The target is a TerB family tellurite resistance protein from Myxococcota.

Target sequence: MQVRAVSSSDIELDAREWLVLAGLVRVMMHADGKVSVREHGLVGRLATRLGPALWTNLALAEIRLPDEAAVRSAAARVERPEARGLIRAVAEEVASADGIDDSERALLDWLDALWRE

Starting minibinder sequence: SDEEAKKLRKILDIFEEIAKEIKKFGSDFSKKEKEEIKSNLEEIKELAEEFGEDNPELAKEAKRLYITVLELLQ

Here is the predicted structure of the unmutated complex.
């Protein structure tokens, strides 16, 4: 067993938690359709750490959480501290990939306030 | 309706994108990972059936793509 006890692959997310993670990734990438070449590389690196279910959860999020308001509502229903921690870390990583802009920072700040971690 | 047809067209694109990823990396997926992906694919297929009640041609294509993706995942 590798030291993934601290890696994202050792935290099992349920369906709701996966959907929120994927929705935040989409919002932080400003994705509004098909994944671009640059975005594909970022998602590929995340999928290596989180597992290939990331791809299918991104697809579900495109359908089920089509806008930021839906993502925010779904995030409010995530209760597990370890899920919140993983999701927050991934969202910041994605936002930071090309430098955090004002909308991404505001969403991260909102998420910090929502979860008070 | 036009909104449901639009959602179905998104699902067609989604299945094609997932197929591409499985072709690239599917030999490295564990059994657990395949089951997680399969579960999500079934949910997407059910959404396609829901959106496809008034769009039978698009629904038929979504079903064909779903089956193709499942076969690639095997």

All structures and binding effects described here are computed estimates that await experimental confirmation.

Q: In the binder's first helix, E21 hydrogen-bonds to target H40 and rests against W55; in its second, I44 touches target L60. Is predicted binding lower or higher after E21L and I44L?

A: Higher, and this variant becomes the running best. L21 gives up the hydrogen bond but stays against target W55, while L44 still meets L60. Elsewhere, binder K32 settles against target E12 and binder L47 leaves target I63. Leucine may suit the tryptophan ring better than a charged glutamate does, but neither substitution can be credited alone.

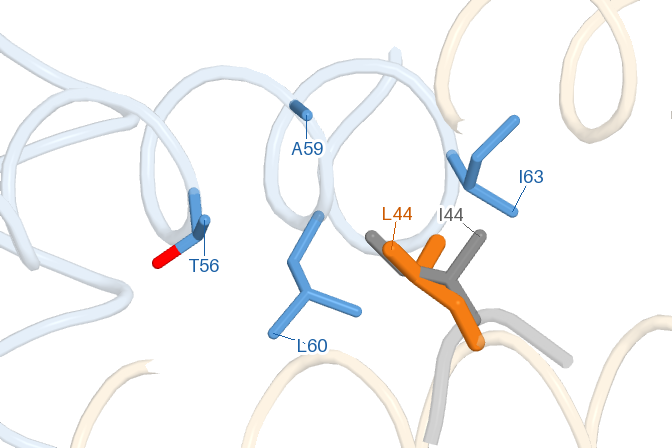
Binder I44L, with the old side chain in gray, the new one in orange, and target T56, A59, L60 and I63 in blue. Only one of the repeated predictions is pictured each time, with dashes for its possible hydrogen bonds; only those that persist from model to model count as bonds in the text.

Q: Binder N40, in the second helix, hydrogen-bonds to target T56 and lies against T56 and L60. Could N40F give the binder a tighter hold?

A: No, the predicted hold is far looser than the running best's, and no reliable bound arrangement emerges. Phenylalanine cannot supply asparagine's side-chain hydrogen bond, and its ring may crowd the target helix.

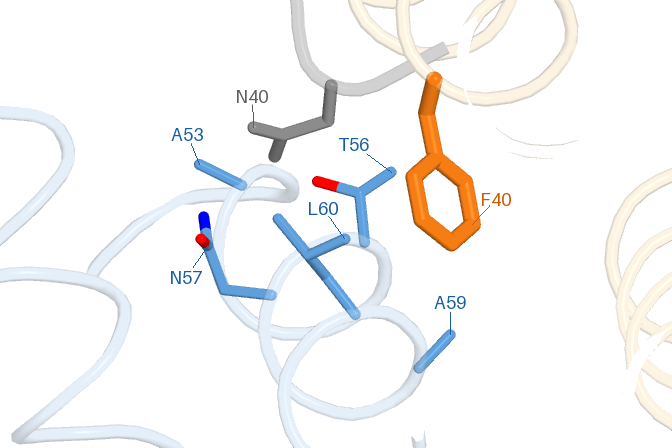
Binder N40F beside target A53, T56, N57, A59 and L60.

Q: Binder K7, in the first helix, grazes target I63, while binder N40 bonds to target T56. How is a variant with K7T and N40P expected to compare with the running best?

A: Binding is likely much impaired, and the binder's placement is uncertain. Proline is the natural suspect, since it removes the polar side chain and tends to disrupt helices, though this variant does not separate the substitutions.

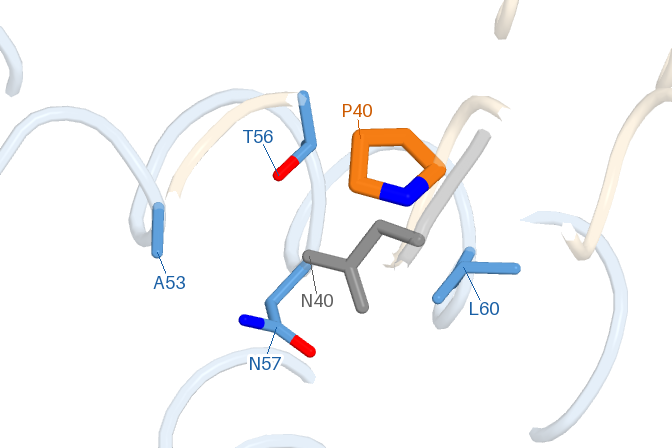
Binder N40P, overlaid on the earlier design's pose, near target T56, N57 and L60.

Q: The binder's first-helix E4 has no lasting target contact, its loop residue F29 touches target P52, and its N40 bonds to target T56. Is modelled binding lower or higher after E4D, F29W and N40P?

A: Far lower than for the running best. The binder sits differently, with none of the new residues steadily touching the target. Disturbing the loop and second helix together may remove the support for the earlier arrangement.

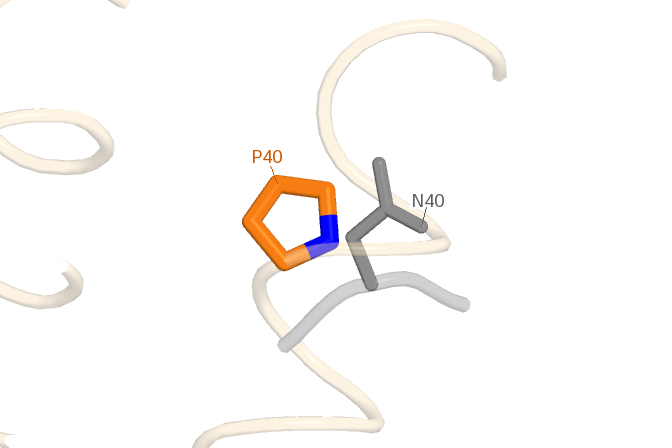
Binder N40P, with the old binder overlaid on the new pose and no target residue near enough to draw.

Q: Could N40P alone, replacing the binder asparagine that meets target T56 and L60, tighten the hold?

A: No, the computed hold is much looser, with no dependable docking position. This substitution is therefore enough to cause a large setback without any partners. The lost hydrogen bond and a strained helix are both plausible causes.

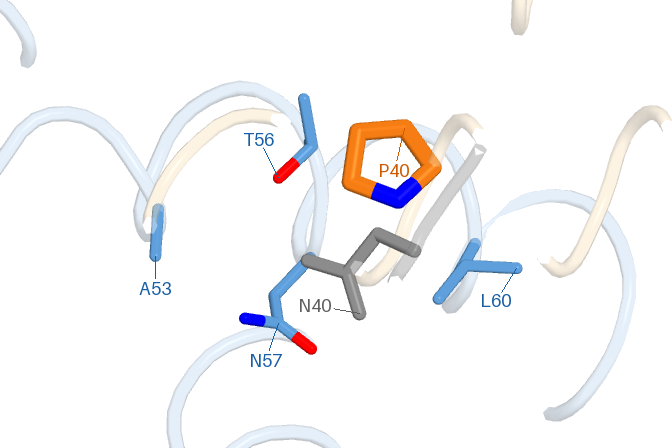
Binder N40P, placed on the earlier design's pose, with target A53, T56, N57 and L60.

Q: In the running best, second-helix L47 lies against target R64. What binding outcome is expected from L47Y?

A: Likely impaired. Y47 reaches target L60 and I63 as well as R64, but binder I14 loses its contact with I63. The larger ring may gain its contacts at the expense of the first helix's fit.

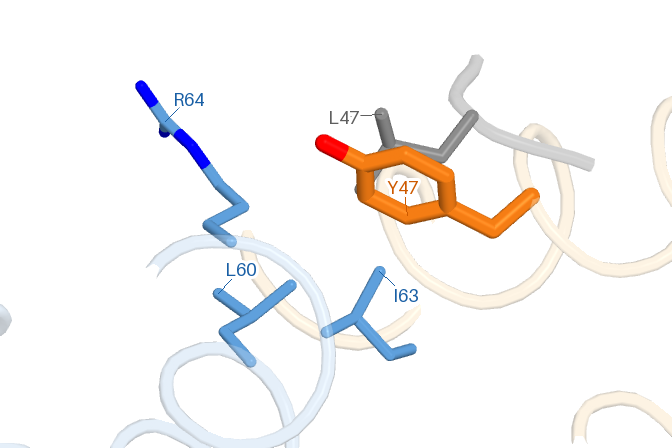
Binder L47Y beside target L60, I63 and R64.

Q: The binder's first-helix I18, loop F29 and second-helix F51 touch target T56, P52 and I63, respectively. Is predicted binding lower or higher after I18V, F29L and F51Q?

A: Much lower. The binder shifts, leaving V18 and L29 against target P52 and Q51 without a stable partner. Binder E36 picks up target A15, but binder K10, I11 and I14 lose target E62, I63 and A59, respectively. Smaller or more polar side chains probably weaken the nonpolar face, although the share of each is unknown.

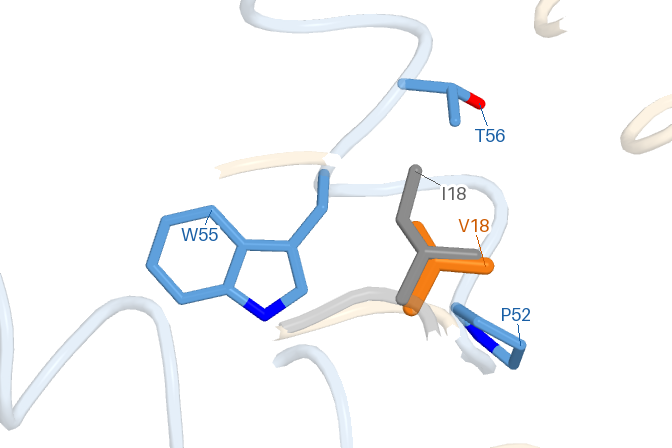
Binder I18V near target P52, W55 and T56, with the old binder overlaid on the new pose.

Q: Along the binder's second helix, E33 rests on target P52 and N40 bonds to target T56. Could E33H with N40L give a tighter hold?

A: No, a far looser hold is predicted, and the complex has no trustworthy arrangement. Leucine is close to asparagine in size but lacks its amide, which suggests that polarity matters at binder position 40. E33H may also contribute.

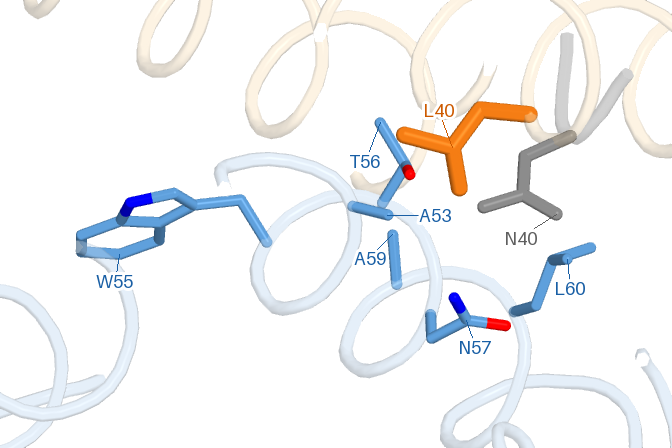
Binder N40L, superimposed on the earlier design's pose, with nearby target residues including T56, N57 and L60.

Q: Binder I11, in the first helix, sits against target I63. How is I11H expected to bind relative to the running best?

A: Likely far more weakly, with no convincing placement on the target. A flat, polar histidine is probably a poor replacement where hydrophobic isoleucines meet across the interface.

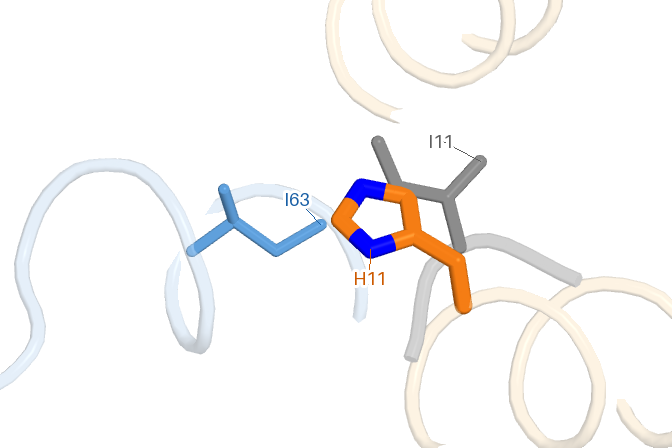
Binder I11H beside target I63.

Q: Binder D13, in the first helix, has no consistent target partner, whereas binder F29 touches target P52 and binder N40 meets T56 and L60. Is computed binding lower or higher after D13N, F29W and N40P?

A: Far lower, and the new contacts cannot be assigned reliably. N40P could account for this by itself, so the variant says little about the other substitutions.

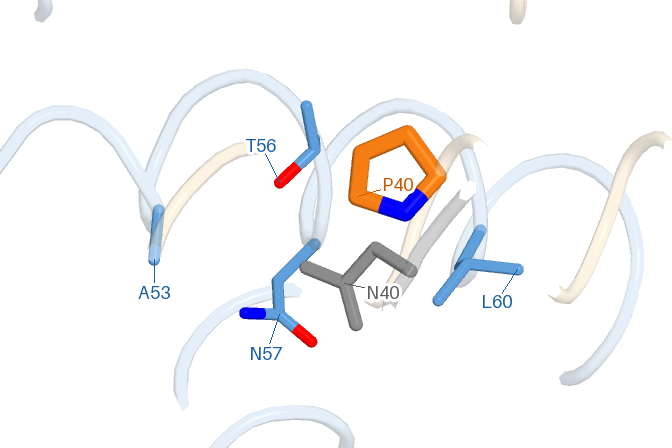
Binder N40P, set onto the earlier design's pose, alongside target A53, T56, N57 and L60.

Q: Could L47I, at the binder position that leans on target R64, tighten the hold?

A: No, the predicted hold stays similar, and the running best is unchanged. I47 keeps target R64 and adds I63, while binder F51 loses I63. These changes may offset each other, and an aliphatic side chain of the same size seems easier to accommodate here than tyrosine.

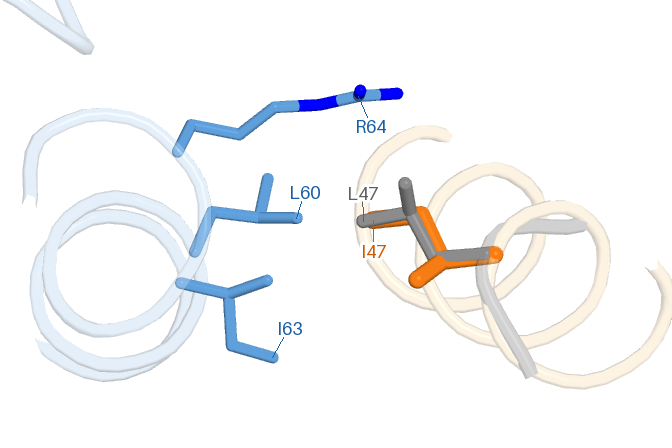
Binder L47I with target L60, I63 and R64.

Q: In the binder's second helix, K32 forms a salt bridge with target E12, E43 forms one with target R64, and both E43 and L44 touch target L60. What is expected of K32T, E43D and L44I relative to the running best?

A: Binding is likely greatly impaired. D43 and I44 still touch target L60, but T32 has no steady partner and the salt bridges disappear. Threonine lacks the charge and aspartate has a shorter reach, which may explain the loss, though restoring isoleucine at position 44 could also matter.

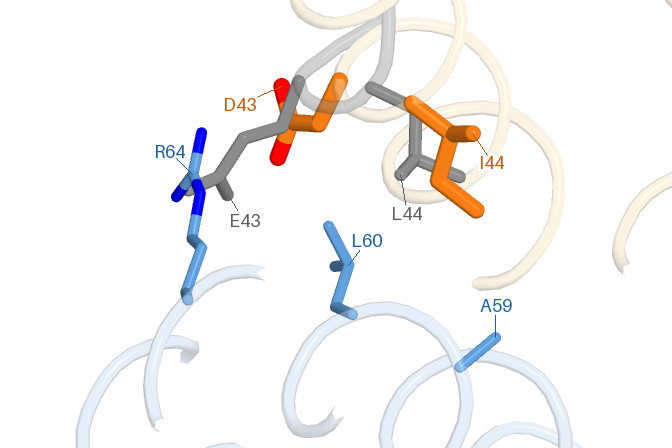
Binder E43D and L44I near target A59, L60 and R64.

Q: The binder's second-helix E33 and I37 both contact target P52, and I37 also meets target T56. Is predicted binding lower or higher after E33D and I37V?

A: Much lower, with no well-defined bound position. Each substitution preserves chemical character while removing a carbon, so reach may matter around target P52. Either one, or both, could be responsible.

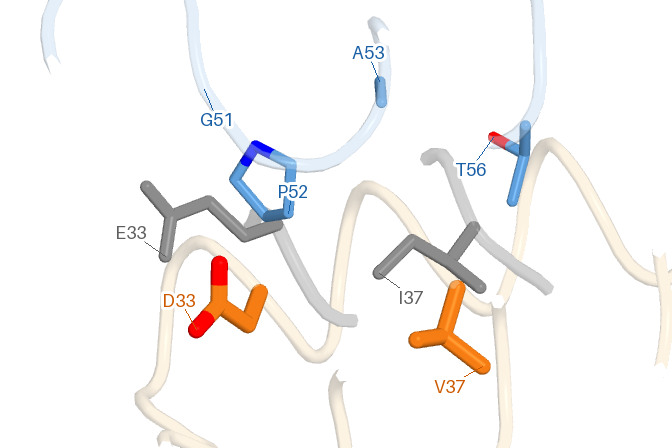
Binder I37V and E33D, overlaid on the earlier design's pose, with target G51, P52, A53 and T56.

Q: The binder's loop residue F29 lies against target P52. Could F29W alone give a tighter hold?

A: No, the modelled hold is far looser, and where the binder sits is unclear. Aromatic rings often pair well with proline, but the larger indole may not fit between this loop and the target.

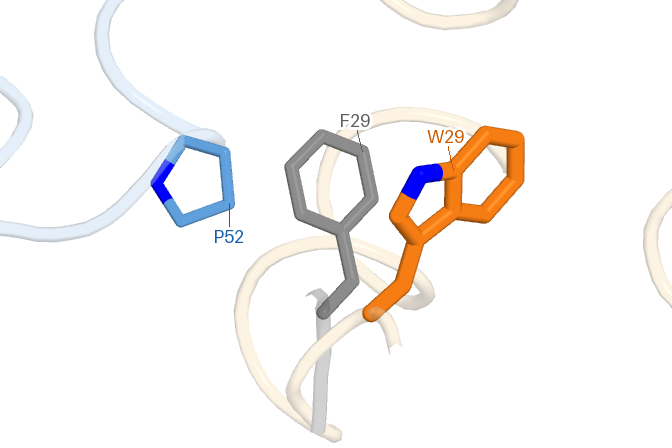
Binder F29W, placed on the earlier design's pose, beside target P52.

Q: Binder L44 contacts target L60 from the second helix. What binding outcome is expected from L44F relative to the running best?

A: Likely improved, and the new running best carries F44 alongside L21. The ring spans target A59, L60 and I63. Binder E36 and N40 gain hydrogen bonds to target W18 and N57, respectively, and target I63 now meets binder L47 while parting from binder I11 and I14. Phenylalanine seems to fill this hydrophobic patch more completely, perhaps seating the second helix better.

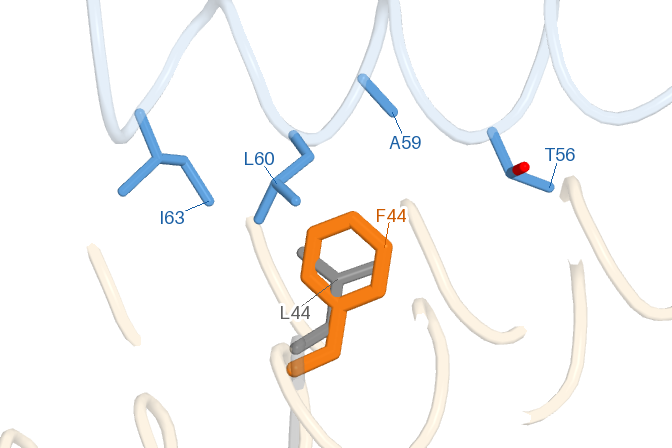
Binder L44F among target T56, A59, L60 and I63.

Q: Binder N40 now hydrogen-bonds to target T56 and N57. With F44 in place, is predicted binding lower or higher after N40P?

A: Far lower, and no credible docking arrangement is found. The added nonpolar contact apparently cannot make up for losing the amide and putting proline within the helix.

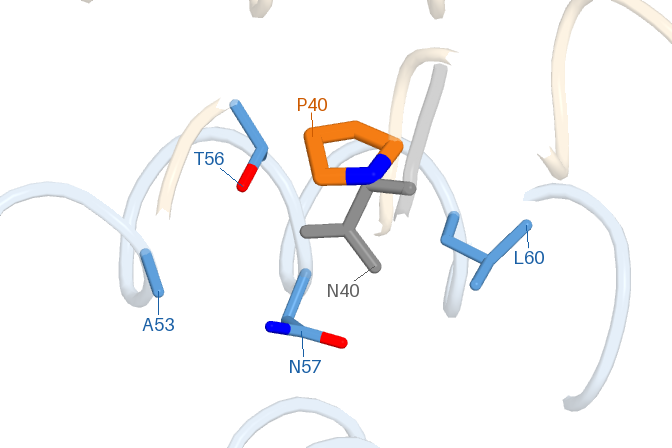
Binder N40P, superimposed on the earlier design's pose, near target A53, T56, N57 and L60.

Q: Binder I18 rests on target T56 from the first helix. Could I18L strengthen the hold?

A: No, a much looser hold is predicted. L18 still touches target T56, binder I11 regains target I63, and binder K32 recovers its salt bridge to target E12. However, the hydrogen bonds from binder E36 to target W18 and from binder N40 to target N57 are lost. Moving the side chain's branch point may subtly alter how the second helix sits.

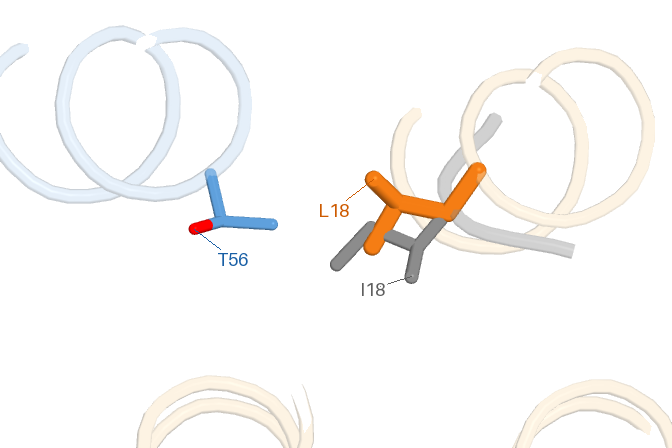
Binder I18L beside target T56.

Q: In the running best, K7 has no lasting target contact, E33 touches target P52, and L47 meets target I63 and R64. What binding outcome is expected from K7T, E33Q and L47I together?

A: Likely improved, and all three are carried into the running best. T7 makes no steady contact, Q33 keeps target P52, and I47 retains only R64, while binder K10 gains target I63. These contacts do not readily explain the gain. L47I made little difference on an earlier background, and no substitution is isolated on this one.

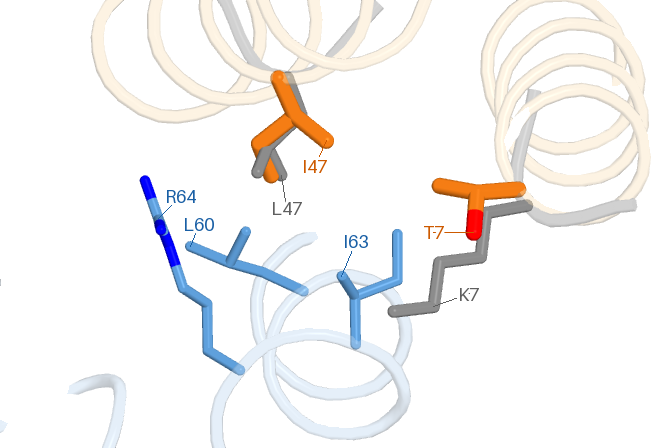
Binder L47I and K7T with target L60, I63 and R64.

That variant is the best overall. It differs from the start by K7T, E21L, E33Q, I44F and L47I, and is predicted to bind far better, with a confidently modelled interface.

Final sequence: SDEEAKTLRKILDIFEEIAKLIKKFGSDFSKKQKEEIKSNLEEFKEIAEEFGEDNPELAKEAKRLYITVLELLQ

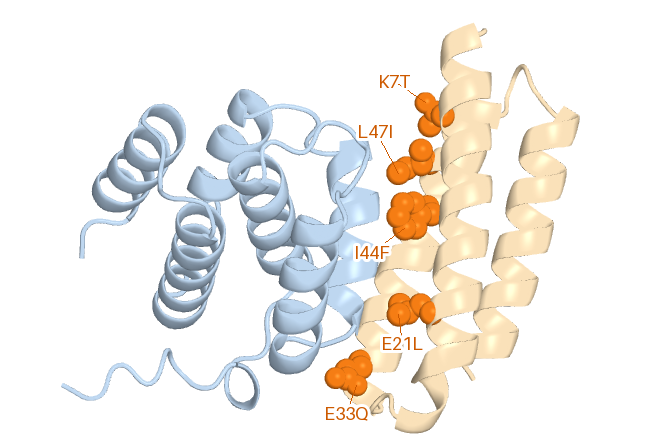
The whole final complex, with the target in pale blue, the binder in pale orange and side chains that differ from the start as orange spheres.

The predictions favor a binder that covers the target helix from P52 to R64 with closely fitted nonpolar side chains around a polar center. That center is binder N40, whose amide bonds to target T56 and N57, supported by binder E36 bonding to target W18. Beside it, phenylalanine at binder position 44 covers target A59, L60 and I63. Binder I18, F29 and I37 fit the region around target P52 and T56, while binder I14 and L21 meet target A59 and W55, respectively. Binder position 33 accommodates glutamate or glutamine, and position 47 leucine or isoleucine. Long charged side chains complete the interface, with binder E43 pairing with target R64, K10 pairing with target E62, and K32 lying against target E12.

On the binder, the predictions argue against proline or hydrophobic replacements for N40, histidine at 11, leucine at 18, tryptophan at 29 and tyrosine at 47. Shortening several interface side chains at once is also disfavored, although the individual costs are unresolved. Extra bulk is favored at position 44, where it can lie across the target's hydrophobic patch, while elsewhere even a small change of shape can sharply weaken predicted binding.